# Nanobody mutations at the surface of a THEM4 thioesterase

Target, acyl-coenzyme A thioesterase THEM4 from a Planctomycetota bacterium: MKMDKKTPYRLPQHGQCFLCSPNSGSGVDIVFYTDGKVITGKTTLKEMHQGPPGHSHGGVLLALLDEAMGAAAWVNGYPVLAAHVEGDFKNPVPLGREIEIKAWVKESKGRKVFTEAEIHLDGGTLATVGKGIFIVAEKFFESKMPEIQKAIEDGSPVSAPEKEKERE

Starting nanobody: EVQLVESGGGLVQAGGSLRLFCAASGFFKSRFYTAWLRQAPGKRREWVALIDFKGEEHYADSVKDRFTISRDNAKNTVSLQMNSLKPEDTAIYFCARPIRPGYFLWGQGTQVTVSS

Backbone model:
């Protein structure tokens, strides 16, 4: 319902998250909001994110898709790690123009969580489409319980898990 | 609206009991990691109890055998039963659930005051 007024919840920005933490030095500094199902966020990419002249590197866009879709899975209650992320680059993304990313869970089957995302230019043009498969990784997060307990006690954010999981 | 809300706090005499509830409207799945923390005036926030991703319960030594955490998957709630309360248990109690790897959503807290 387009007319419903819902106050979006701002997701926390902590640690060394490459995309959302200002402490990372990446310069993306995206802030995500959610209503508990859909992730939204806006950012303006800069010269340091350039791929083709005057436009964003495709890898930066893939990173945005990955982070937003992962966040969508987490806010929907799935403790996931990424297994597959793909991007379809419909239009180049100019530097210096605000973009909006949205991400959501399409469905879940067993331990797989299927996600989708879109990046739009400030005029509404669809620039990038993302699809993801994320895996519920309860065992991986269990193996990090001592670090999680210590971080909570110290008031610090819990470190992000390694994508290369299972190495422990 | 999507919120994480603690309830059930209040004033109780030493030796008494309280049950706290942590509820999320709309988006947290019940099998998810949930922790209870507390912060007394002038002290650091400390971990009290948690249910891990497997649903196993863990307790800080200071509350072990007195507090019990439990999860109601149908209602998407987690509760903390606090028995044999001591004045030292006086604090604002918060529940937390992870919203991203290494990042937690916190509630506003509920006051527990234990009088001697």
């Amino acid at each position: 319902m387009k007319m419903d007024k819902k106050t979006p919840y701002r997701l926390p920005q902590h640690g060394q998250c490459f995309l959302c933490s200002p402490n990372s030095g990446s310069g993306v500094d995206i802030v995500f909001y959610t209503d508990g199902k859909v992730i939204t966020g806006k950012t303006t990419l800069k010269e340091m994110h350039q791929g083709p002249p005057g436009h964003s590197h495709g890898g930066v866009l893939l990173a945005l898709l990955d982070e937003a879709m992962g966040a969508a899975a987490w806010v929907n209650g799935y403790p996931v790690l990424a297994a597959h992320v793909e991007g379809d680059f419909k239009n180049p993304v100019p530097l210096g123009r605000e973009i909006e990313i949205k991400a959501w869970v399409k469905e879940s089957k067993g331990r797989k969580v299927f996600t989708e995302a879109e990046i739009h230019l400030d005029g509404g043009t669809l620039a990038t489409v993302g699809k993801g498969i994320f895996i519920v990784a309860e065992k991986f997060f269990e193996s990090k319980m001592p670090e999680i307990q210590k971080a909570i006690e110290d008031g610090s954010p819990v470190s992000a898990p390694e994508k290369e999981k299972e190495r422990e | 609206e999507v919120q994480l809300v603690e309830s059930g706090g209040g004033l109780v005499q030493a030796g008494g009991s309280l049950r706290l509830f942590c509820a999320a409207s709309g988006f947290f799945k019940s099998r998810f990691y949930t922790a209870w923390l507390r912060q007394a005036p002038g002290k650091r926030r400390e971990w009290v109890a948690l249910i891990d991703f497997k649903g196993e319960e863990h307790y800080a030594d200071s509350v072990k055998d007195r507090f019990t955490i439990s999860r109601d998957n149908a209602k998407n709630t987690v509760s903390l039963q606090m028995n044999s309360l001591k004045p030292e248990d006086t604090a604002i109690y918060f529940c937390a659930r992870p919203i991203r790897p290494g990042y937690f959503l916190w509630g506003q807290g509920t006051q527990v005051t234990v009088s001697s």

The site comprised target loops around Pro12, His14 and Pro79, helical residues from Glu67 to Asn76, and a largely helical stretch from Glu138 to Asp154. Numbering is sequential along each chain, without an antibody scheme. Mutated residues belong to the nanobody, and the partners they touch to the target.

All structures and binding changes were computed by structure prediction, and none was measured. Each mutant was compared with the parent sequence, the best design up to that point.

## 1. R31Y+G102N

Arg31 in CDR1 grazed target Tyr78, and Gly102 in CDR3 grazed Pro157 and Val158. Computed binding stayed about level, leaving the parent sequence in place. In a shifted pose, Tyr31 had no steady partner and Asn102 only brushed Lys144, so little seemed to have been exchanged.

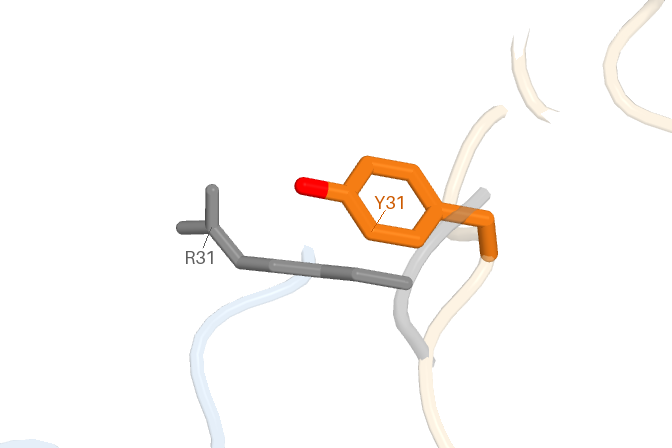
R31Y, with the old binder overlaid on the new pose and no target residue near enough to draw (close-ups show old side chains gray, new ones orange and target residues blue). In every panel, a dashed line is a polar contact in that particular model; the description keeps to bonds found in a majority of the models.

## 2. R31P+K54M+I99S

Arg31 lay lightly against target Tyr78, Lys54 in CDR2 formed a salt bridge and backbone hydrogen bond with Glu142, and Ile99 in CDR3 packed on Leu11. The mutant was predicted to bind worse and was dropped. No reliable pose emerged, although losing both a charge and a hydrophobic side chain may have contributed.

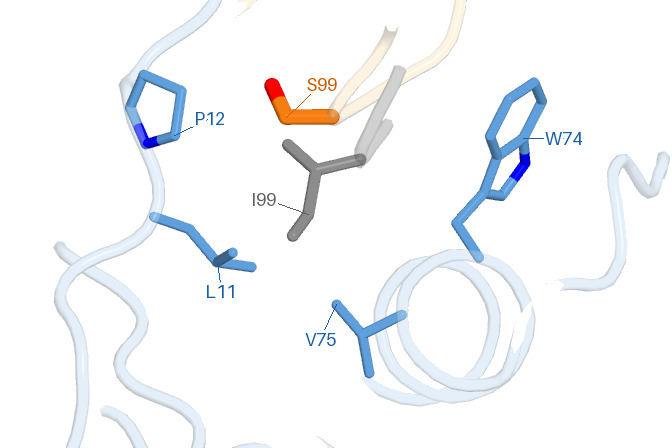
I99S near target Leu11, Pro12, Trp74 and Val75.

## 3. L50K+R100K

Leu50 in CDR2 rested on target Met145, while Arg100 in CDR3 hydrogen-bonded to the Pro12 backbone and paired with Glu67. The predicted effect was roughly neutral, and the parent sequence stayed. Lys50 merely grazed Gln149. Lys100 lost the hydrogen bond but kept the salt bridge, suggesting that positive charge sufficed in this background.

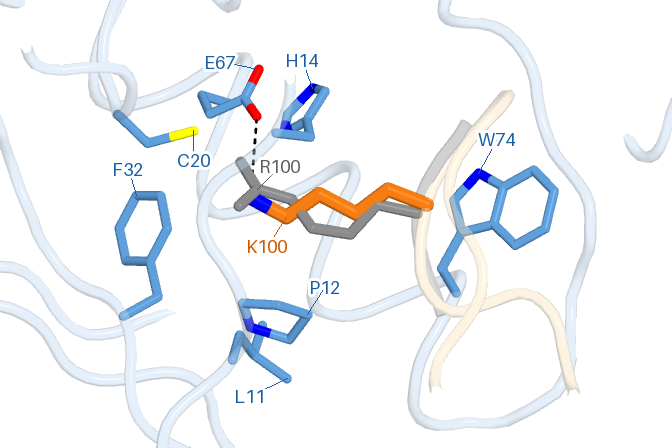
R100K near target Pro12, His14 and Glu67.

## 4. Y33F+I99L+G102R

Tyr33 in CDR1 packed on target Met145 and Ile148, Ile99 met Leu11, and Gly102 skimmed Pro157 and Val158. The mutant came out about even and was not adopted. The pose moved, with Leu99 retaining Leu11, Phe33 lacking steady contact and Arg102 brushing His14. Elsewhere, nanobody Pro101 picked up His14 as Tyr103 lost its packing there, possibly an even trade.

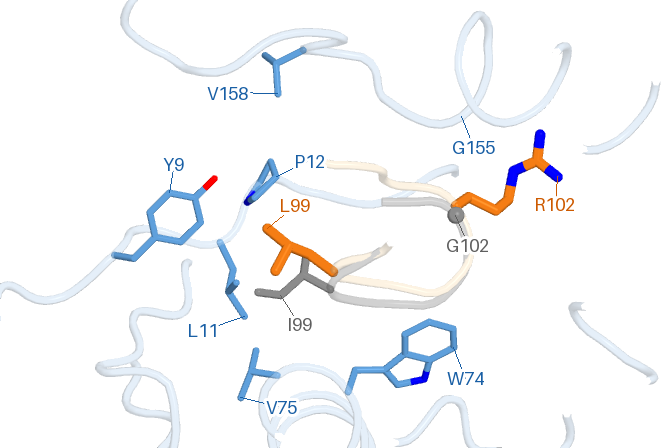
I99L and G102R with target Leu11, Pro12, Trp74 and Val158.

## 5. G26W+F32L+Y103G

In CDR1, Gly26 had no steady partner and Phe32 touched target Gly77. Tyr103 in CDR3 covered Pro12, Gln13 and His14, hydrogen-bonding to the His14 backbone. The modelled interface improved, and this became the parent sequence.

In the shifted pose, Leu32 reached Pro79 as well as Gly77, Trp26 grazed Gly36 and Val75, and Gly103 barely met the target. Nanobody Arg100 gained packing on Pro12. Removing the tyrosine may have let CDR3 settle differently, though no mutation could be credited alone.

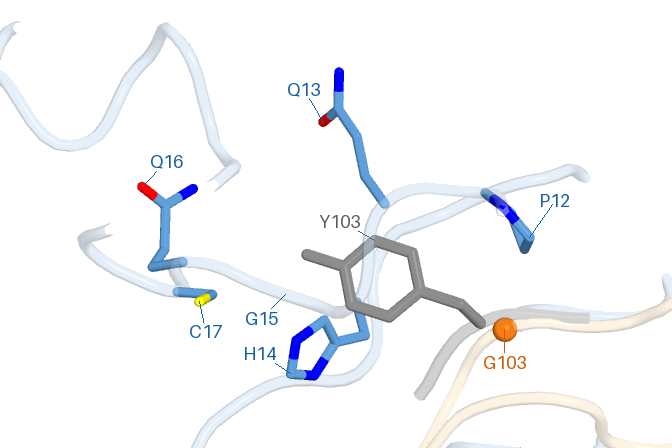
Y103G beside target Pro12, Gln13 and His14.

## 6. L32S+G103P

Leu32 packed on target Gly77 and Pro79, and Gly103 skimmed Gln13 and His14. Computed binding went down, so neither mutation was kept. Ser32 made no steady contact, probably being too small and polar for this patch. Pro103 packed on His14, but nanobody Arg100 lost its packing on Pro12, perhaps because the loop stiffened.

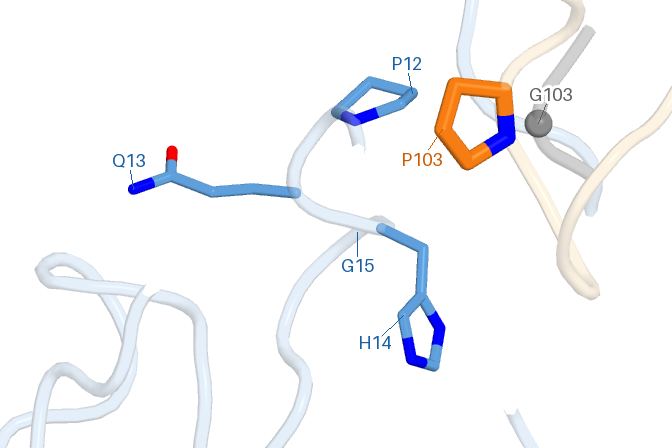
G103P beside target Gln13 and His14.

## 7. L50Q+F53S+P98Y

Leu50 grazed target Gln149, and Pro98 in CDR3 touched Trp74. Phe53 in CDR2 packed among Pro79, Glu138, Phe141 and Met145, its backbone bonding to Glu142. The mutant came out behind in the prediction and was discarded. The pose shifted, Gln50 still grazed Gln149, and Tyr98 reached Phe141, Met145 and Ile148. Ser53 offered only a hydrogen bond to Glu142, probably a poor substitute for aromatic packing.

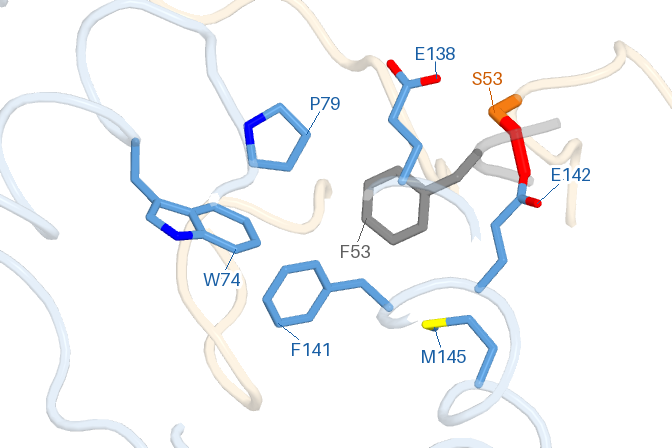
F53S among target Pro79, Glu138, Phe141 and Glu142.

## 8. Y33P+G103R

Tyr33 lay against target Met145 and Ile148, with Gly103 lightly touching Gln13 and His14. The predicted effect was strongly negative, and the parent sequence stood. Without a trustworthy pose the cause remained uncertain. Proline may have distorted the end of CDR1, or arginine may have crowded CDR3.

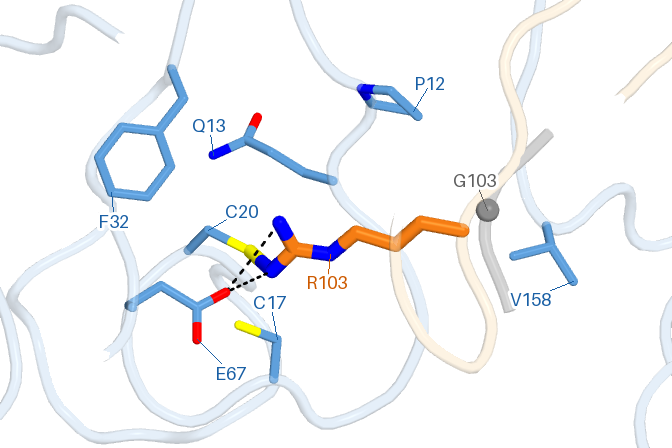
G103R near target Pro12, Gln13 and Glu67.

## 9. Y33L+R100Y+G102F

Tyr33 contacted target Met145 and Ile148, while Gly102 had no steady partner. Arg100 packed on Leu11, Pro12 and His14, hydrogen-bonded to the latter two and paired with Glu67. The modelled interface deteriorated, and the mutant was set aside. Leu33 kept Met145, and Phe102 reached Lys144, Glu147 and Ile148. Tyr100 packed on Leu11, Pro12 and Ala71 but lost arginine's polar bonds, a plausible cause.

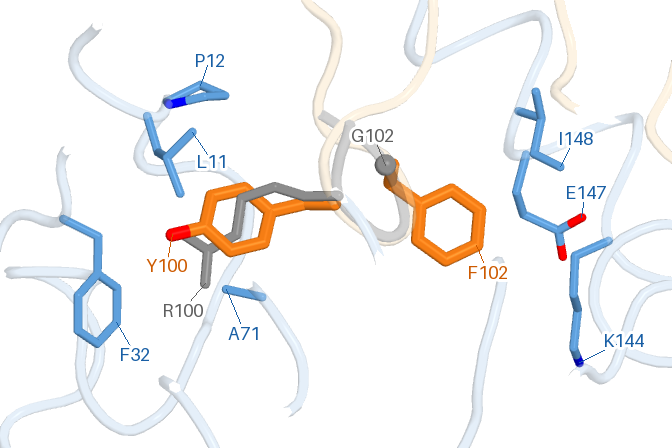
R100Y and G102F with target Pro12, Ala71, Glu147 and Ile148.

## 10. Y33H+R100K+G102E

Tyr33 again started on target Met145 and Ile148, Arg100 on Leu11, Pro12, His14 and Glu67, and Gly102 without a partner. Predicted binding fell sharply, so nothing was carried forward. No dependable pose was found. Lys100 had been tolerated in mutant 3, which pointed toward polar His33, acidic Glu102 or the changed background.

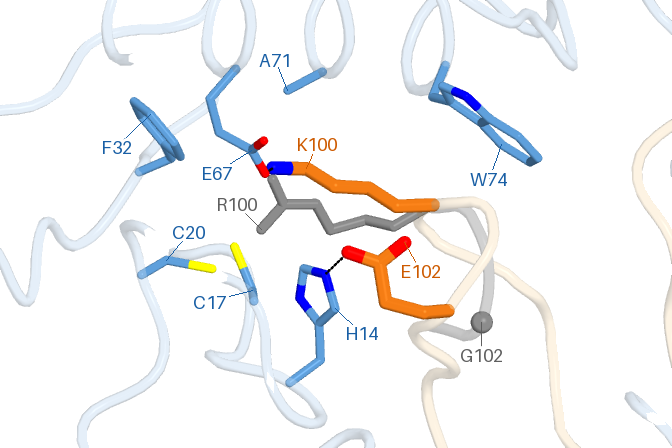
R100K and G102E near target His14, Glu67 and Trp74.

## 11. P98Q+G102L

Pro98 packed on target Trp74, and Gly102 lacked steady contact. This mutant was predicted to bind better and became the parent sequence. As the pose shifted, Gln98 kept Trp74 and nanobody Lys54 regained its salt bridge to Glu142. Leu102 touched His14, Ile148 and Ala151, plausibly filling a space between the target's loop and helix, although its effect was not isolated.

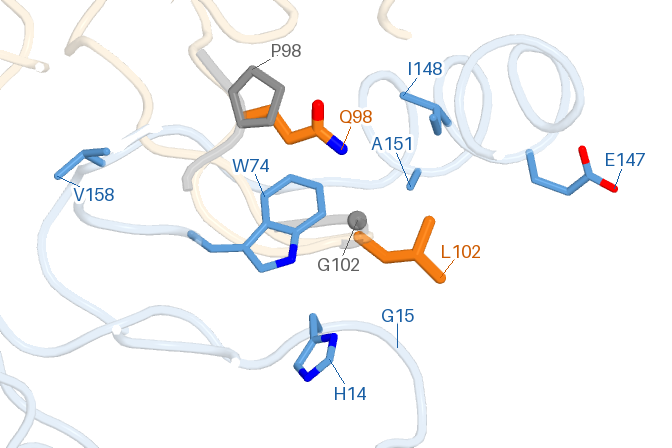
G102L and P98Q with target His14, Trp74, Ile148 and Ala151.

## 12. K29S+R31K+R100F

In CDR1, Lys29 brushed target Asn76 and Arg31 brushed Gly77. Arg100 engaged Leu11, Pro12, His14 and Glu67. Computed binding dropped, and the parent sequence was retained. Ser29 hydrogen-bonded to the Gly77 backbone, Lys31 reached Pro79, and Phe100 packed on Leu11, Pro12 and Ala71. These contacts apparently could not replace arginine's salt bridge and hydrogen bonds.

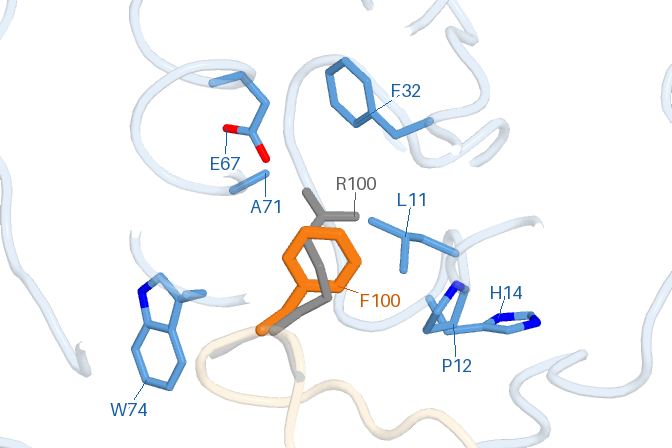
R100F near target Leu11, Pro12, Glu67 and Ala71.

## 13. R31K+Y33L+H58Y

Arg31 grazed target Gly77, Tyr33 packed on Met145 and Ile148, and His58 in CDR2 touched Met145. The mutant came out ahead in the prediction and took over as the parent sequence.

Lys31 packed on Gly77, Leu33 and Tyr58 both met Met145, and framework Trp47 gained a backbone hydrogen bond to target Glu153. These modest changes did not clearly explain the gain. R31K and Y33L had each appeared in a losing mutant that also replaced Arg100, which cast further suspicion on that replacement.

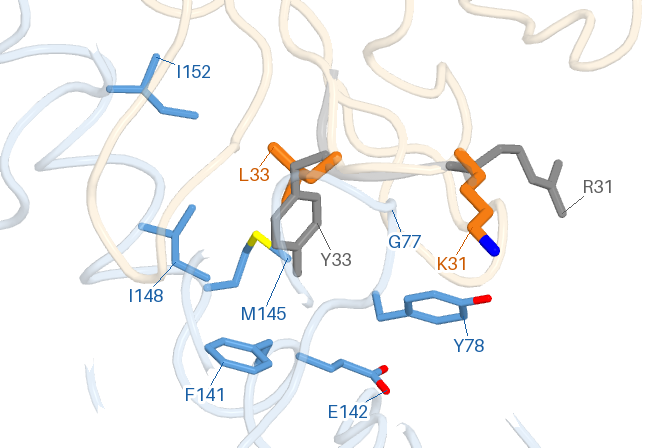
Y33L and R31K with target Gly77, Met145 and Ile148.

## 14. F28I+R100F+P101R

Phe28 in CDR1 packed on target Val75, Arg100 bonded to Pro12, His14 and Glu67, and Pro101 lay on His14 and Trp74. The predicted effect was negative, and the mutant was not kept. Ile28 lost steady contact, while Phe100 packed on His14, Glu67, Ala71 and Trp74. Arg101 kept proline's partners and took over the Glu67 salt bridge, but not the hydrogen bonds, suggesting that relocating the charge was insufficient.

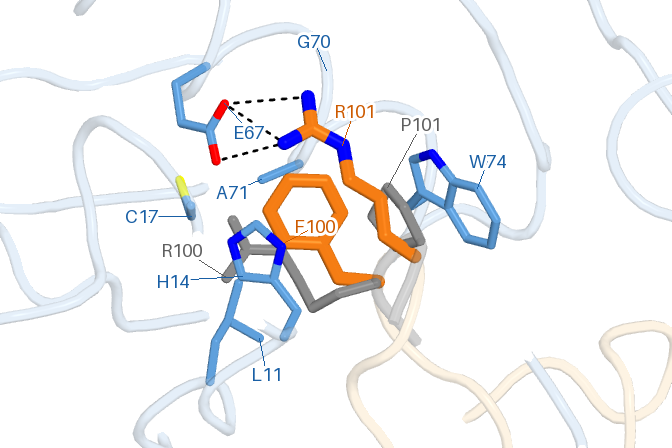
R100F and P101R near target His14, Glu67, Ala71 and Trp74.

## 15. F53S+R100F+P101R

Phe53 sat against target Trp74, Pro79 and Phe141. Arg100 held Pro12, His14 and Glu67, and Pro101 touched His14 and Trp74. The mutant was predicted to bind much worse and was dropped. Arg101 again paired with Glu67, but neither it nor Phe100 packed on His14, and Ser53 only skimmed Pro79 and Glu138. The steeper fall than in mutant 14, which shared both CDR3 mutations, implicated the loss of Phe53.

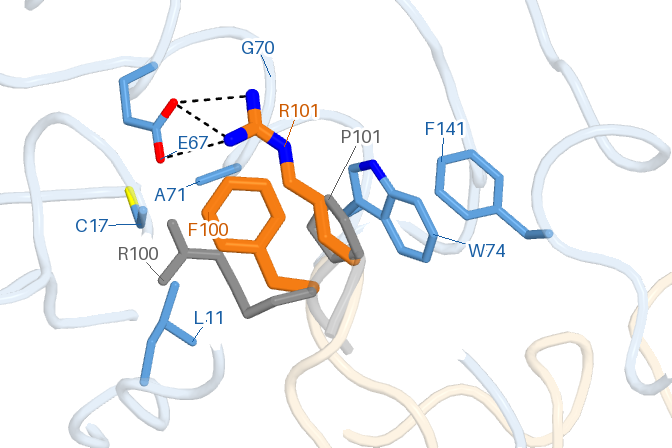
R100F and P101R near target Glu67, Ala71 and Trp74.

## 16. F53Y+P101L+L102P

Phe53 contacted target Trp74, Pro79 and Phe141, Pro101 met His14 and Trp74, and Leu102 spanned His14 and Ile148. The modelled interface deteriorated markedly, leaving the parent sequence unchanged. Tyr53 lost Trp74, Leu101 moved to Phe141 and Ile148, and Pro102 only grazed His14 and Gly15. Moving the proline may have reshaped CDR3, though the added hydroxyl at position 53 could also have mattered.

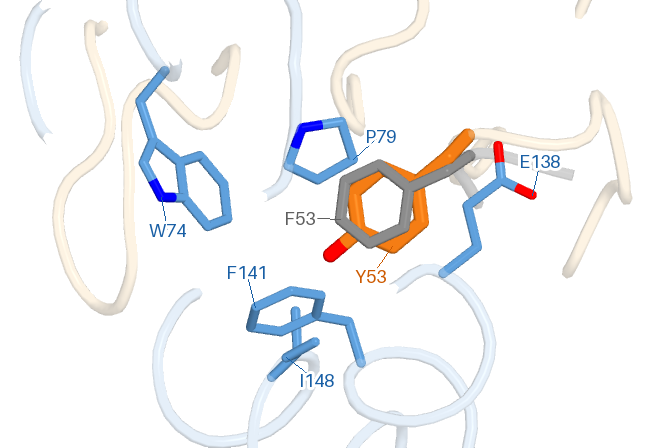
F53Y among target Trp74, Pro79 and Phe141.

## 17. L32M+L33F+L102F

Leu32 packed on target Trp74, Gly77 and Pro79, Leu33 on Met145, and Leu102 on His14 and Ile148. Computed binding went down, and the leucines stayed. Phe33 added Ile148 and Phe102 added Glu147, while Met32 lost Pro79, as Ser32 had. The contacts offered no clear explanation, but branched leucine may have fitted these spaces better.

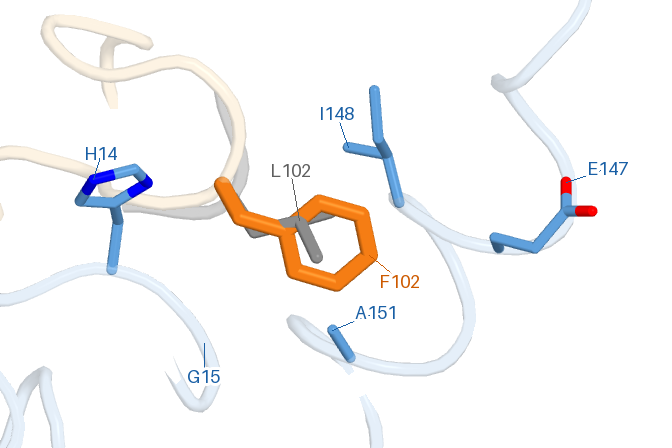
L102F near target His14, Glu147 and Ile148.

## 18. L50M+Y58T+R100H

Leu50 skimmed target Met145, Gln149 and Ile152, Tyr58 packed on Met145, and Arg100 bonded to Pro12, His14 and Glu67. The mutant finished far behind in the prediction and was discarded. Met50 packed on Gln149, but Thr58 had no steady partner and His100 kept only packing on His14. Shorter and mostly uncharged, histidine probably could not supply arginine's polar bonds.

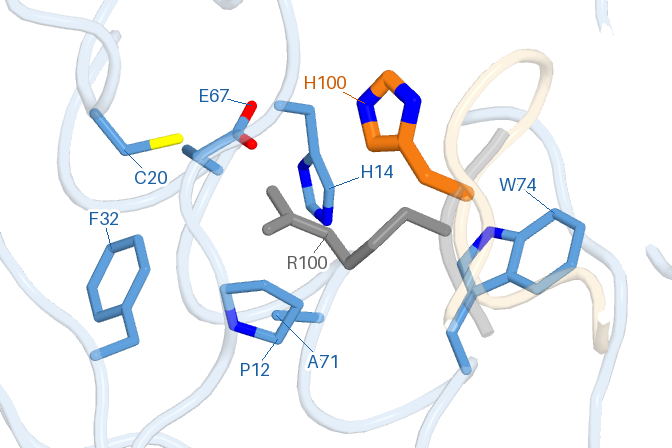
R100H near target Pro12, His14 and Glu67.

## The best design and what the target favors

Mutant 13 was the best overall, carrying G26W+R31K+F32L+Y33L+H58Y+P98Q+G102L+Y103G. It was predicted to bind far better than the start, with moderate confidence in the modelled interface.

Final nanobody: EVQLVESGGGLVQAGGSLRLFCAASWFFKSKLLTAWLRQAPGKRREWVALIDFKGEEYYADSVKDRFTISRDNAKNTVSLQMNSLKPEDTAIYFCARQIRPLGFLWGQGTQVTVSS

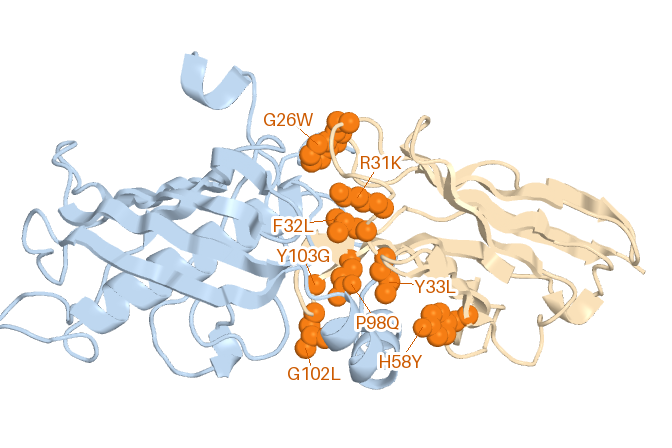
The final complex, with the target pale blue, the nanobody pale orange and side chains that differ from the start as orange spheres.

The predictions favored Arg100 in the nanobody, pairing with target Glu67 and hydrogen-bonding to Pro12 and His14. They also favored Phe53 against Trp74, Pro79 and Phe141, and leucines at 32 beside Pro79 and at 102 between His14 and Ile148. Pro101 and Gly103 flanked Leu102 in the preferred CDR3. Leu33 and Tyr58 covered target Met145, and Lys54 paired with Glu142. Nanobody Leu37, Trp47, Phe104 and Trp106, never varied, supplied hydrophobic packing along the target helix from Ile148 to Glu153.

The predictions argued against aromatic residues at 100, serine at 32 or 53, and new prolines at 33, 102 or 103. Because mutations always came in groups, these preferences remained inferences. Added packing repeatedly failed to rescue computed binding when the polar bonds of Arg100 were lost.